Client: The target is a BON domain-containing protein from Psychrobacter: MTQMHLRTAIFGSPRRTAIGVILMSSIVTTGCSTNYLTNSTEGTYGVPMTERTIPQRLLDRSIEHTVKINVYGLQENLQQTSRMSIDSFNSAVLLTGEVPTEAIKAEVSKVVGSMPDVRQVYNELTVGASKGYSATVHDGYITSKLMAKTAAANGVKASQIRAVTNNGVVYIMGRMTPTQQSHLIDIANSTVGITELVLLTTVVDDRGVKLGNDDIMYEDKSAVTP

The starting nanobody, numbered sequentially, is: EVQLVESGGGLVQPGGSLTLSCAASGFTKRVLMDAWYRQAPGKKRELVAGIKRNGITVYMDSVKGRFTISRDNAKNSVYLQMNSLRAEDTAVYYCARLTRSEDSNILSFHWGQGTLVTVSS

Here is the predicted structure of the unmutated complex.
Amino acid sequence: MTQMHLRTAIFGSPRRTAIGVILMSSIVTTGCSTNYLTNSTEGTYGVPMTERTIPQRLLDRSIEHTVKINVYGLQENLQQTSRMSIDSFNSAVLLTGEVPTEAIKAEVSKVVGSMPDVRQVYNELTVGASKGYSATVHDGYITSKLMAKTAAANGVKASQIRAVTNNGVVYIMGRMTPTQQSHLIDIANSTVGITELVLLTTVVDDRGVKLGNDDIMYEDKSAVTP
Amino acid sequence: EVQLVESGGGLVQPGGSLTLSCAASGFTKRVLMDAWYRQAPGKKRELVAGIKRNGITVYMDSVKGRFTISRDNAKNSVYLQMNSLRAEDTAVYYCARLTRSEDSNILSFHWGQGTLVTVSS
Repeated sequence: MTQMHLRTAIFGSPRRTAIGVILMSSIVTTGCSTNYLTNSTEGTYGVPMTERTIPQRLLDRSIEHTVKINVYGLQENLQQTSRMSIDSFNSAVLLTGEVPTEAIKAEVSKVVGSMPDVRQVYNELTVGASKGYSATVHDGYITSKLMAKTAAANGVKASQIRAVTNNGVVYIMGRMTPTQQSHLIDIANSTVGITELVLLTTVVDDRGVKLGNDDIMYEDKSAVTP
Repeated sequence: EVQLVESGGGLVQPGGSLTLSCAASGFTKRVLMDAWYRQAPGKKRELVAGIKRNGITVYMDSVKGRFTISRDNAKNSVYLQMNSLRAEDTAVYYCARLTRSEDSNILSFHWGQGTLVTVSS
């Protein structure tokens, strides 16, 4: 008996679409599918290099659903004993919240990391009792404040990032220029309730070439060693 | 767990001097940069000075030559020496630290609570 029948049902079912999860995985894991999505995401005319294409957004949504099925399939009552947020951006998966044991935390990393569609796993789960609804509401309020300030500032489009707050720590997934990242850091710095900002971002230059993380600060021509 | 605690703020006359201190604790990840930010009433928070891991410093134009950032790795502390203070330097000053995880190259930005500097004429 396979515990993954729900995954195959996601794609609907011609008689062999028990392999449907494999088809989704093939879209991401095969060179042709991966190359198509990668090529469409970067430098595609008419889509800003800092935004995901529609196919990539759909793929990320599919990854989130599949992760949810696979993770909650690890243990019968896990959904009741944990508080998890599952977020995919450009096929990188962020896991935040609480799970009951270190063993479960490790199994979640293993299961998600084994998915062919997933390029990266950021397991930020903590071990402990679920913090409950009021913590979720508070974290959601912080995310809402950050996203509202981002939209108002015109420096970074809300559509180019995914923000998740867990216990006052804000995680940002996204693709951006150094100037845009500096704006986002300033916004986060001025948002009440944020204690830490974790940047899970890809920083690119004007041509879309990936830059090192050392370029997050605006360089002032007046920089001087005293 | 990780903390940045600012101290040394206060009331000072124009032309005076203050030294701000930032005590860092609980950090285990690689430190890329320590910085001071400030926020004046009604204004956006702005970078005042930074010191990179390699010792290179940066300053905003209006404080260059008047402010000096320094770091004492033995005390895990960061300082801002502010000289020739002006009314426009009145603000809440925040210590900030940028870290990077060694294994995953993930950046984390941390802030302190801030310390008020008032320069009154």

Consultant: All structures and outcomes here are computed predictions, with no laboratory measurement behind them.

Client: Should the binder changes asparagine 105 to aspartate and leucine 107 to phenylalanine go into affinity maturation?

Consultant: They are optional; predicted binding seems unaffected, so the starting design remains the parent, the design that changes are made on. Phe107 keeps leucine's backbone hydrogen bond to target Leu199 and the same packing partners. Asp105 gains a salt bridge to target Lys210, but the pose shifts and binder Arg100 loses its bridge to target Asp214, perhaps cancelling the gain.

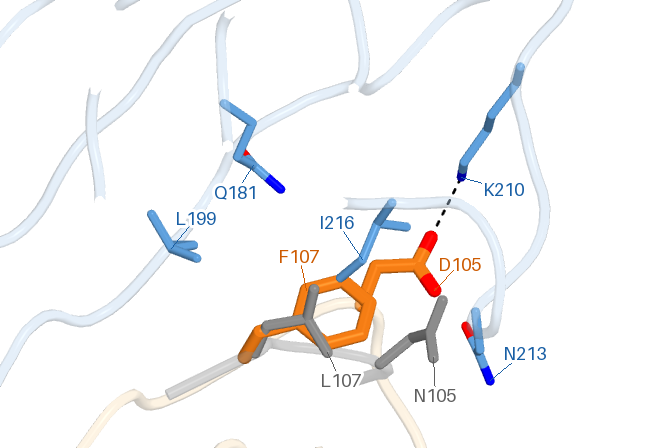
Asparagine 105 to aspartate and leucine 107 to phenylalanine, with old side chains gray, new ones orange, and target residues, including Leu199 and Lys210, blue. Dashes in these pictures mark polar contacts in a single prediction; the discussion ignores those that don't recur across predictions.

Client: Can you tell me whether tyrosine 59 to tryptophan with serine 108 to aspartate improves or worsens binding?

Consultant: It worsens predicted binding. Tyr59 has no stable contact, while Ser108 grazes target Glu196, Leu197 and Val198. Aspartate might repel Glu196, but the variant cannot be placed reliably, and neither change is isolated.

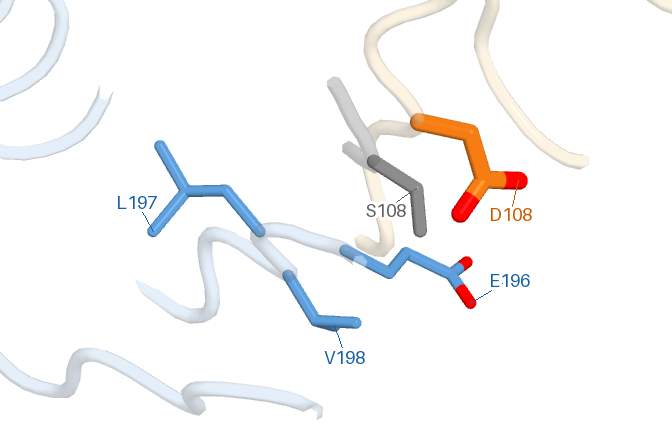
Serine 108 to aspartate, beside target Glu196, Leu197 and Val198.

Client: With tyrosine 59 to aspartate and phenylalanine 109 to serine, does the variant bind more tightly than the parent?

Consultant: No, it is predicted to bind far less tightly. Phe109 rests against target Ile185 and Met217 and makes a backbone hydrogen bond with target Leu197. A small, polar serine probably leaves that hydrophobic patch uncovered, although no dependable pose emerges and position 59 may contribute.

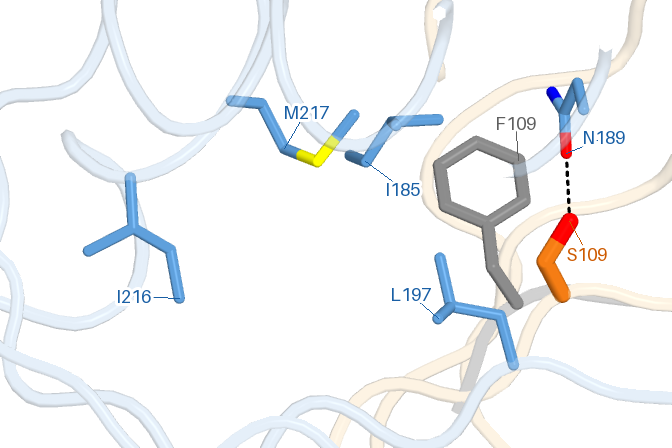
Phenylalanine 109 to serine, near target Ile185, Leu197 and Met217.

Client: Do serine 108 to isoleucine and histidine 110 to methionine compromise binding?

Consultant: No, predicted binding roughly matches the parent's, and the parent stays. The pose shifts and both new side chains lean on target Glu196, as His110 does in the parent. Neither complements its charge, which may explain the lack of gain.

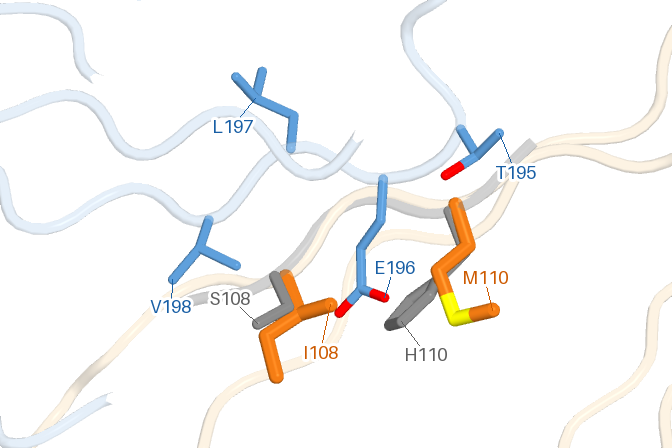
Serine 108 to isoleucine and histidine 110 to methionine, around target Glu196 and Val198.

Client: Are leucine 107 to glutamine and serine 108 to arginine tolerated without loss of affinity?

Consultant: Yes, and predicted affinity even improves, making this the parent. In a shifted pose, Arg108 reaches much further than serine, forming salt bridges with target Glu124 and Glu196 and lying against Val198. Gln107 keeps the backbone bond to target Leu199 but gives up packing against Asn213 and Ile216. Charge pairing is a plausible explanation, though the trial cannot separate the changes.

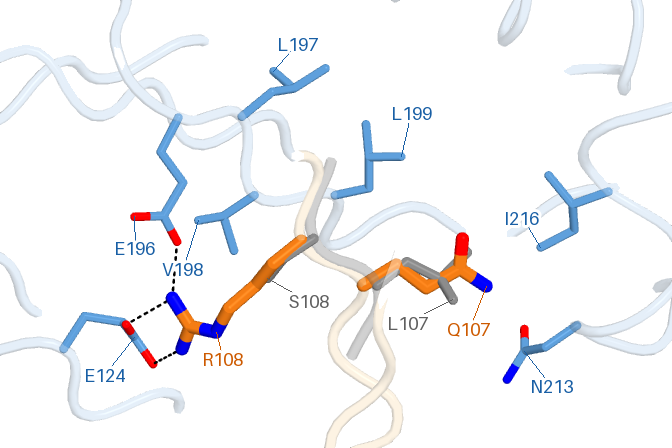
Leucine 107 to glutamine and serine 108 to arginine, with target Glu124, Glu196 and Leu199.

Client: After asparagine 54 to serine and arginine 100 to glutamate, how well does this binder bind?

Consultant: Probably better, by the predictions, and both changes carry forward. Ser54 hydrogen-bonds to target Asp214, where Asn54 has no lasting contact. Position 100 trades its salt bridge with Asp214 for a hydrogen bond to target Asn213, while binder Lys52 gains contacts with Asp214. The binder's CDR2 loop appears to take over that aspartate from CDR3.

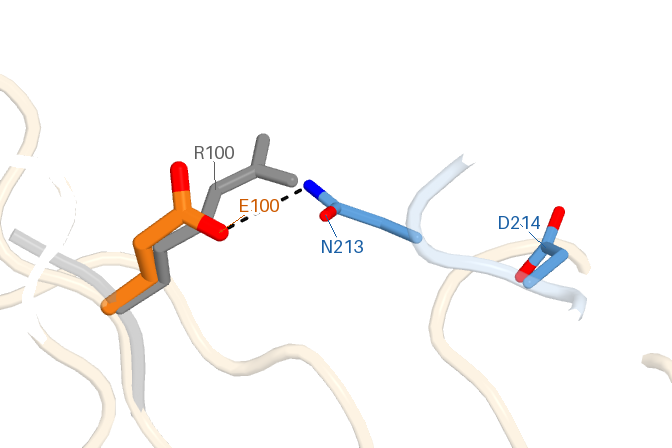
Arginine 100 to glutamate, beside target Asn213 and Asp214.

Client: Should lysine 52 to valine and phenylalanine 109 to asparagine go into affinity maturation?

Consultant: No; they seem to undermine predicted binding severely, leaving no credible pose. In the parent, Lys52 hydrogen-bonds to the target backbone at Asp214, Met217 and Tyr218, and Phe109 covers target Ile185 and Leu197. Valine's side chain cannot make those bonds, and asparagine is a poor hydrophobic partner, so either could be responsible.

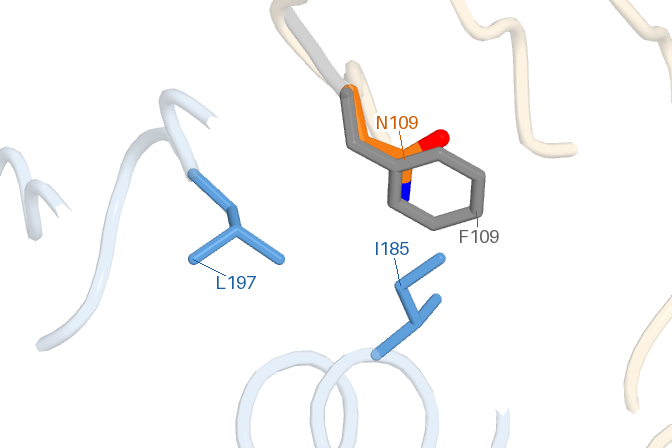
Phenylalanine 109 to asparagine, overlaid on the parent's pose, with target Ile185 and Leu197.

Client: Does lysine 52 to arginine with arginine 108 to methionine improve or worsen binding?

Consultant: It greatly worsens predicted binding, and the binder's placement becomes uncertain. Methionine cannot keep Arg108's salt bridges to target Glu124 and Glu196. Arg52 stays positive, but its broader tip may not fit where lysine meets the target backbone.

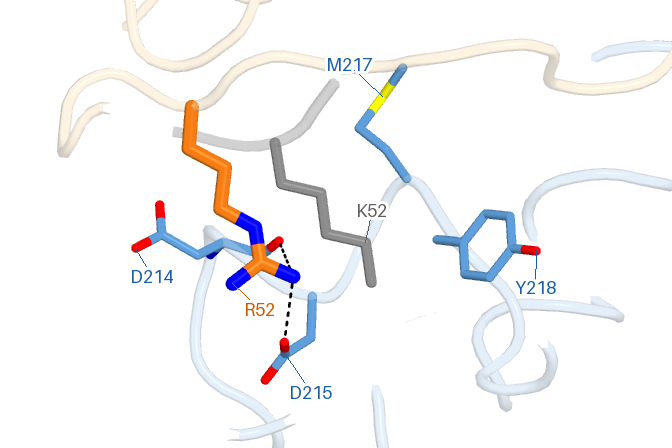
Lysine 52 to arginine, near target Asp214, Met217 and Tyr218.

Client: Does the variant with valine 58 to glycine and arginine 108 to lysine bind more tightly than the parent?

Consultant: No, far less tightly in the predictions. Glycine removes the side chain that sits against target Tyr218 and Asp220, and lysine may not span the target's glutamates as arginine does. Without a trustworthy pose, both explanations remain guesses.

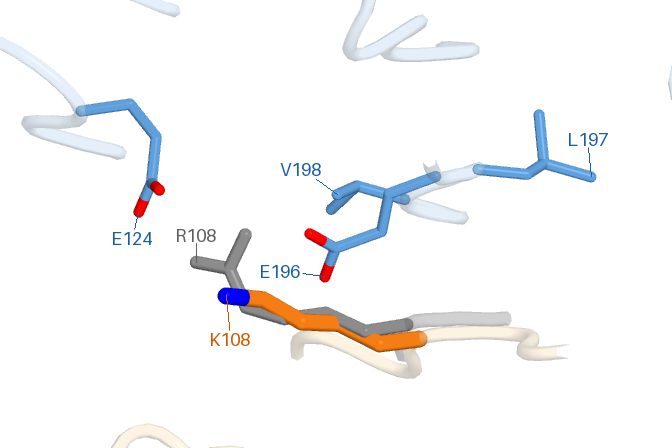
Arginine 108 to lysine, with target Glu124, Glu196 and Val198.

Client: Do arginine 53 to serine and valine 58 to asparagine compromise binding?

Consultant: Yes, they are predicted to compromise it. Position 53 only brushes target Asp214 either way. Asn58 keeps valine's contact with target Tyr218 but loses Asp220, and hydrogen bonds disappear from binder Tyr37 to target Tyr218 and from binder Lys52 to target Met217. Valine may help seat this region, though it is not changed alone.

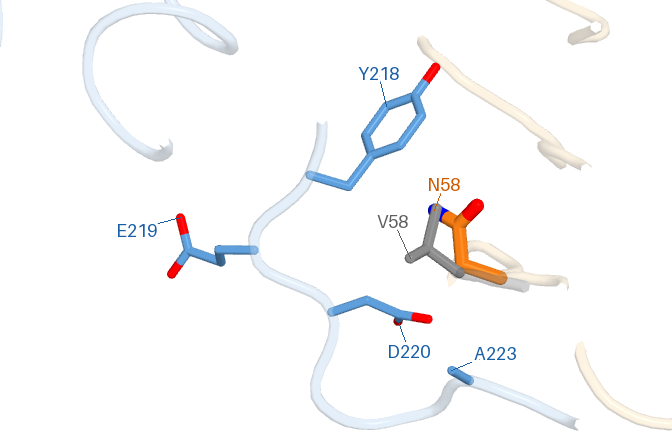
Valine 58 to asparagine, beside target Tyr218 and Asp220.

Client: Are arginine 53 to glutamine and glutamate 100 to arginine tolerated without loss of affinity?

Consultant: No, predicted affinity drops. Arg100 regains its salt bridge with target Asp214, but Glu100's hydrogen bond to target Asn213 goes, as does position 53's faint contact. Binder Lys52 also lets go of Asp214, suggesting that Arg100 and Lys52 compete for it.

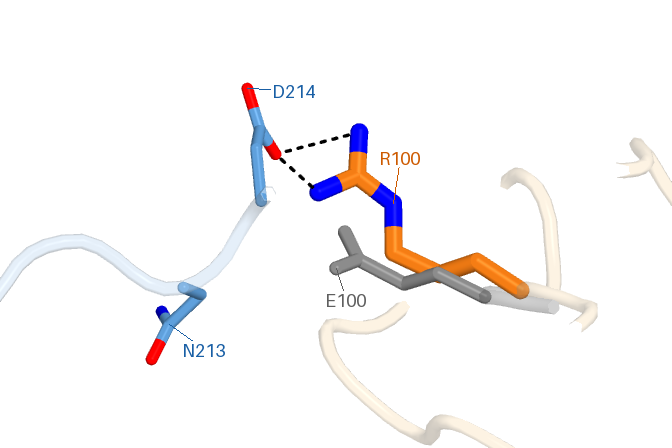
Glutamate 100 to arginine, with target Asn213 and Asp214.

Client: After asparagine 105 to glycine, how well does the binder bind?

Consultant: Probably better than before, as modelled, and this becomes the parent. Neither residue touches the target consistently, so contacts do not explain the gain. Glycine's flexibility might ease the loop's conformation.

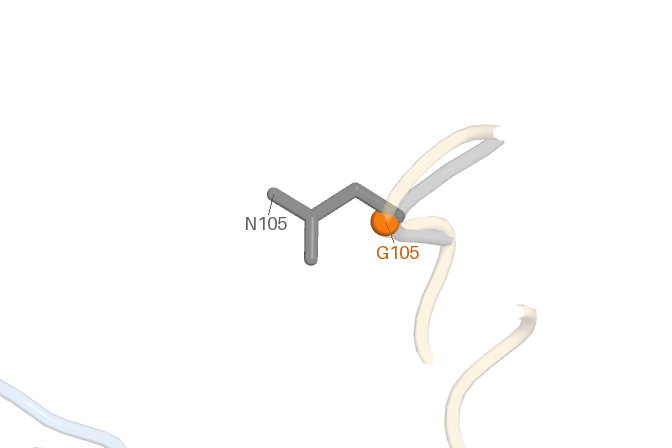
Asparagine 105 to glycine, with no target residue near enough to draw.

Client: Should phenylalanine 109 to leucine go into affinity maturation?

Consultant: No; it seems to undermine predicted binding sharply. Leu109 keeps the backbone bond to target Leu197 but loses the ring's packing against Ile185 and Leu197. The pose shifts, and binder Leu32, Met33 and Lys52 lose contacts too. This lone change suggests that hydrophobicity is not enough here: the ring's size and shape seem to matter.

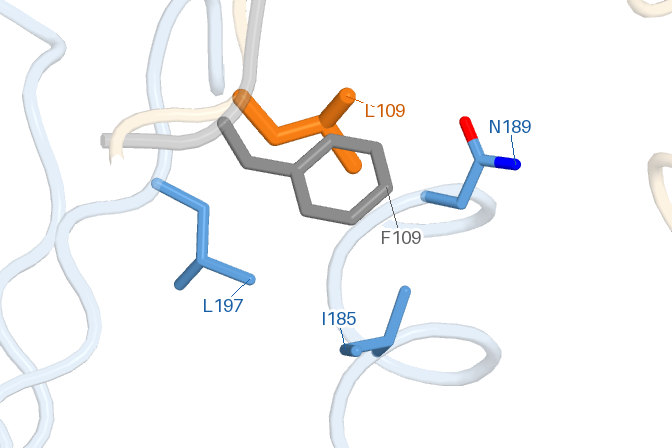
Phenylalanine 109 to leucine, near target Ile185, Asn189 and Leu197.

Client: Can you tell me whether arginine 30 to leucine with isoleucine 56 to arginine improves or worsens binding?

Consultant: It improves predicted binding, giving a new parent. Ile56 only skims target Asp214, whereas Arg56 bonds to its backbone and forms salt bridges with both Asp214 and Asp215. Leu30 loses arginine's marginal contact with target Asn213. A positive charge plausibly suits this acidic loop, though position 30 may also contribute.

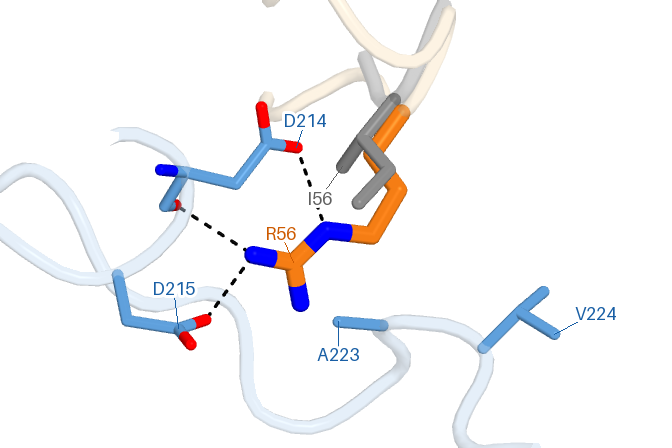
Isoleucine 56 to arginine, beside target Asp214 and Asp215.

Client: Do leucine 32 to aspartate and arginine 56 to glutamine compromise binding?

Consultant: Yes, the predictions say they do. Asp32 loses leucine's packing against target Asn213, and neutral Gln56 loses arginine's hold on target Asp214 and Asp215. The pose moves and binder Lys52 sheds contacts, so both changes may loosen the grip on that loop.

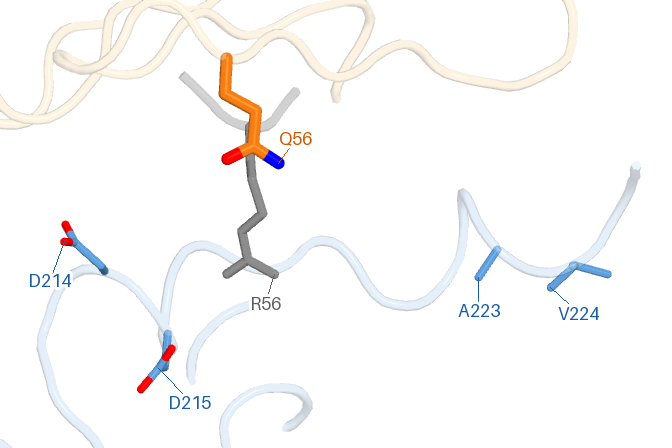
Arginine 56 to glutamine, near target Asp214 and Asp215.

Client: Which design comes out best?

Consultant: The one carrying Leu30, Ser54, Arg56, Glu100, Gly105, Gln107 and Arg108. It is predicted to bind far better than the start, with a confidently modelled interface: EVQLVESGGGLVQPGGSLTLSCAASGFTKLVLMDAWYRQAPGKKRELVAGIKRSGRTVYMDSVKGRFTISRDNAKNSVYLQMNSLRAEDTAVYYCARLTESEDSGIQRFHWGQGTLVTVSS

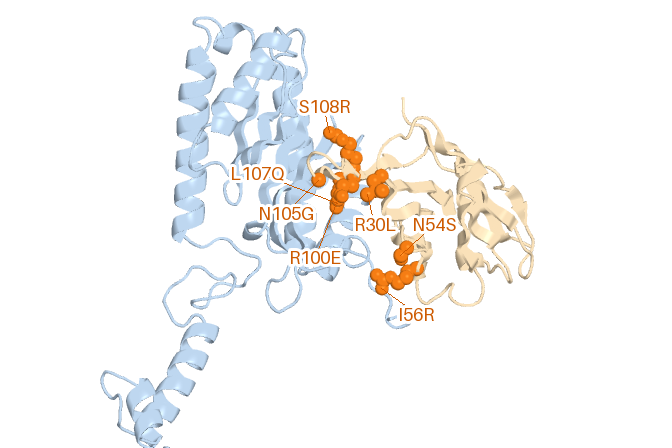
The final complex, with the target pale blue, the binder pale orange and side chains that differ from the start as orange spheres.

Client: What does this target want from a binder?

Consultant: The predictions favor a CDR3 that pairs with the target's strand, with backbone bonds from binder positions 107 and 109 to target Leu199 and Leu197. Position 107 accepts varied side chains, but 109 is best as phenylalanine, against target Ile185 and Leu197. Arginine at 108 suits target Glu124 and Glu196. Binder Ile106 and Trp111 add packing on either side, though neither is varied.

They also favor a CDR2 that engages the target's acidic loop: Lys52 bonding to its backbone, Ser54 to Asp214, Arg56 to Asp214 and Asp215, and Val58 resting on Tyr218 and Asp220. Binder Leu32 and Glu100 meet target Asn213, and glycine is preferred at binder position 105.

The clearest thing to avoid is a smaller, nonaromatic residue at 109. Less certainly, because the changes come in pairs, the predictions disfavor replacing Leu32, Lys52, Arg56, Val58 or Arg108, or restoring arginine at 100. Even swapping lysine and arginine should not be assumed safe.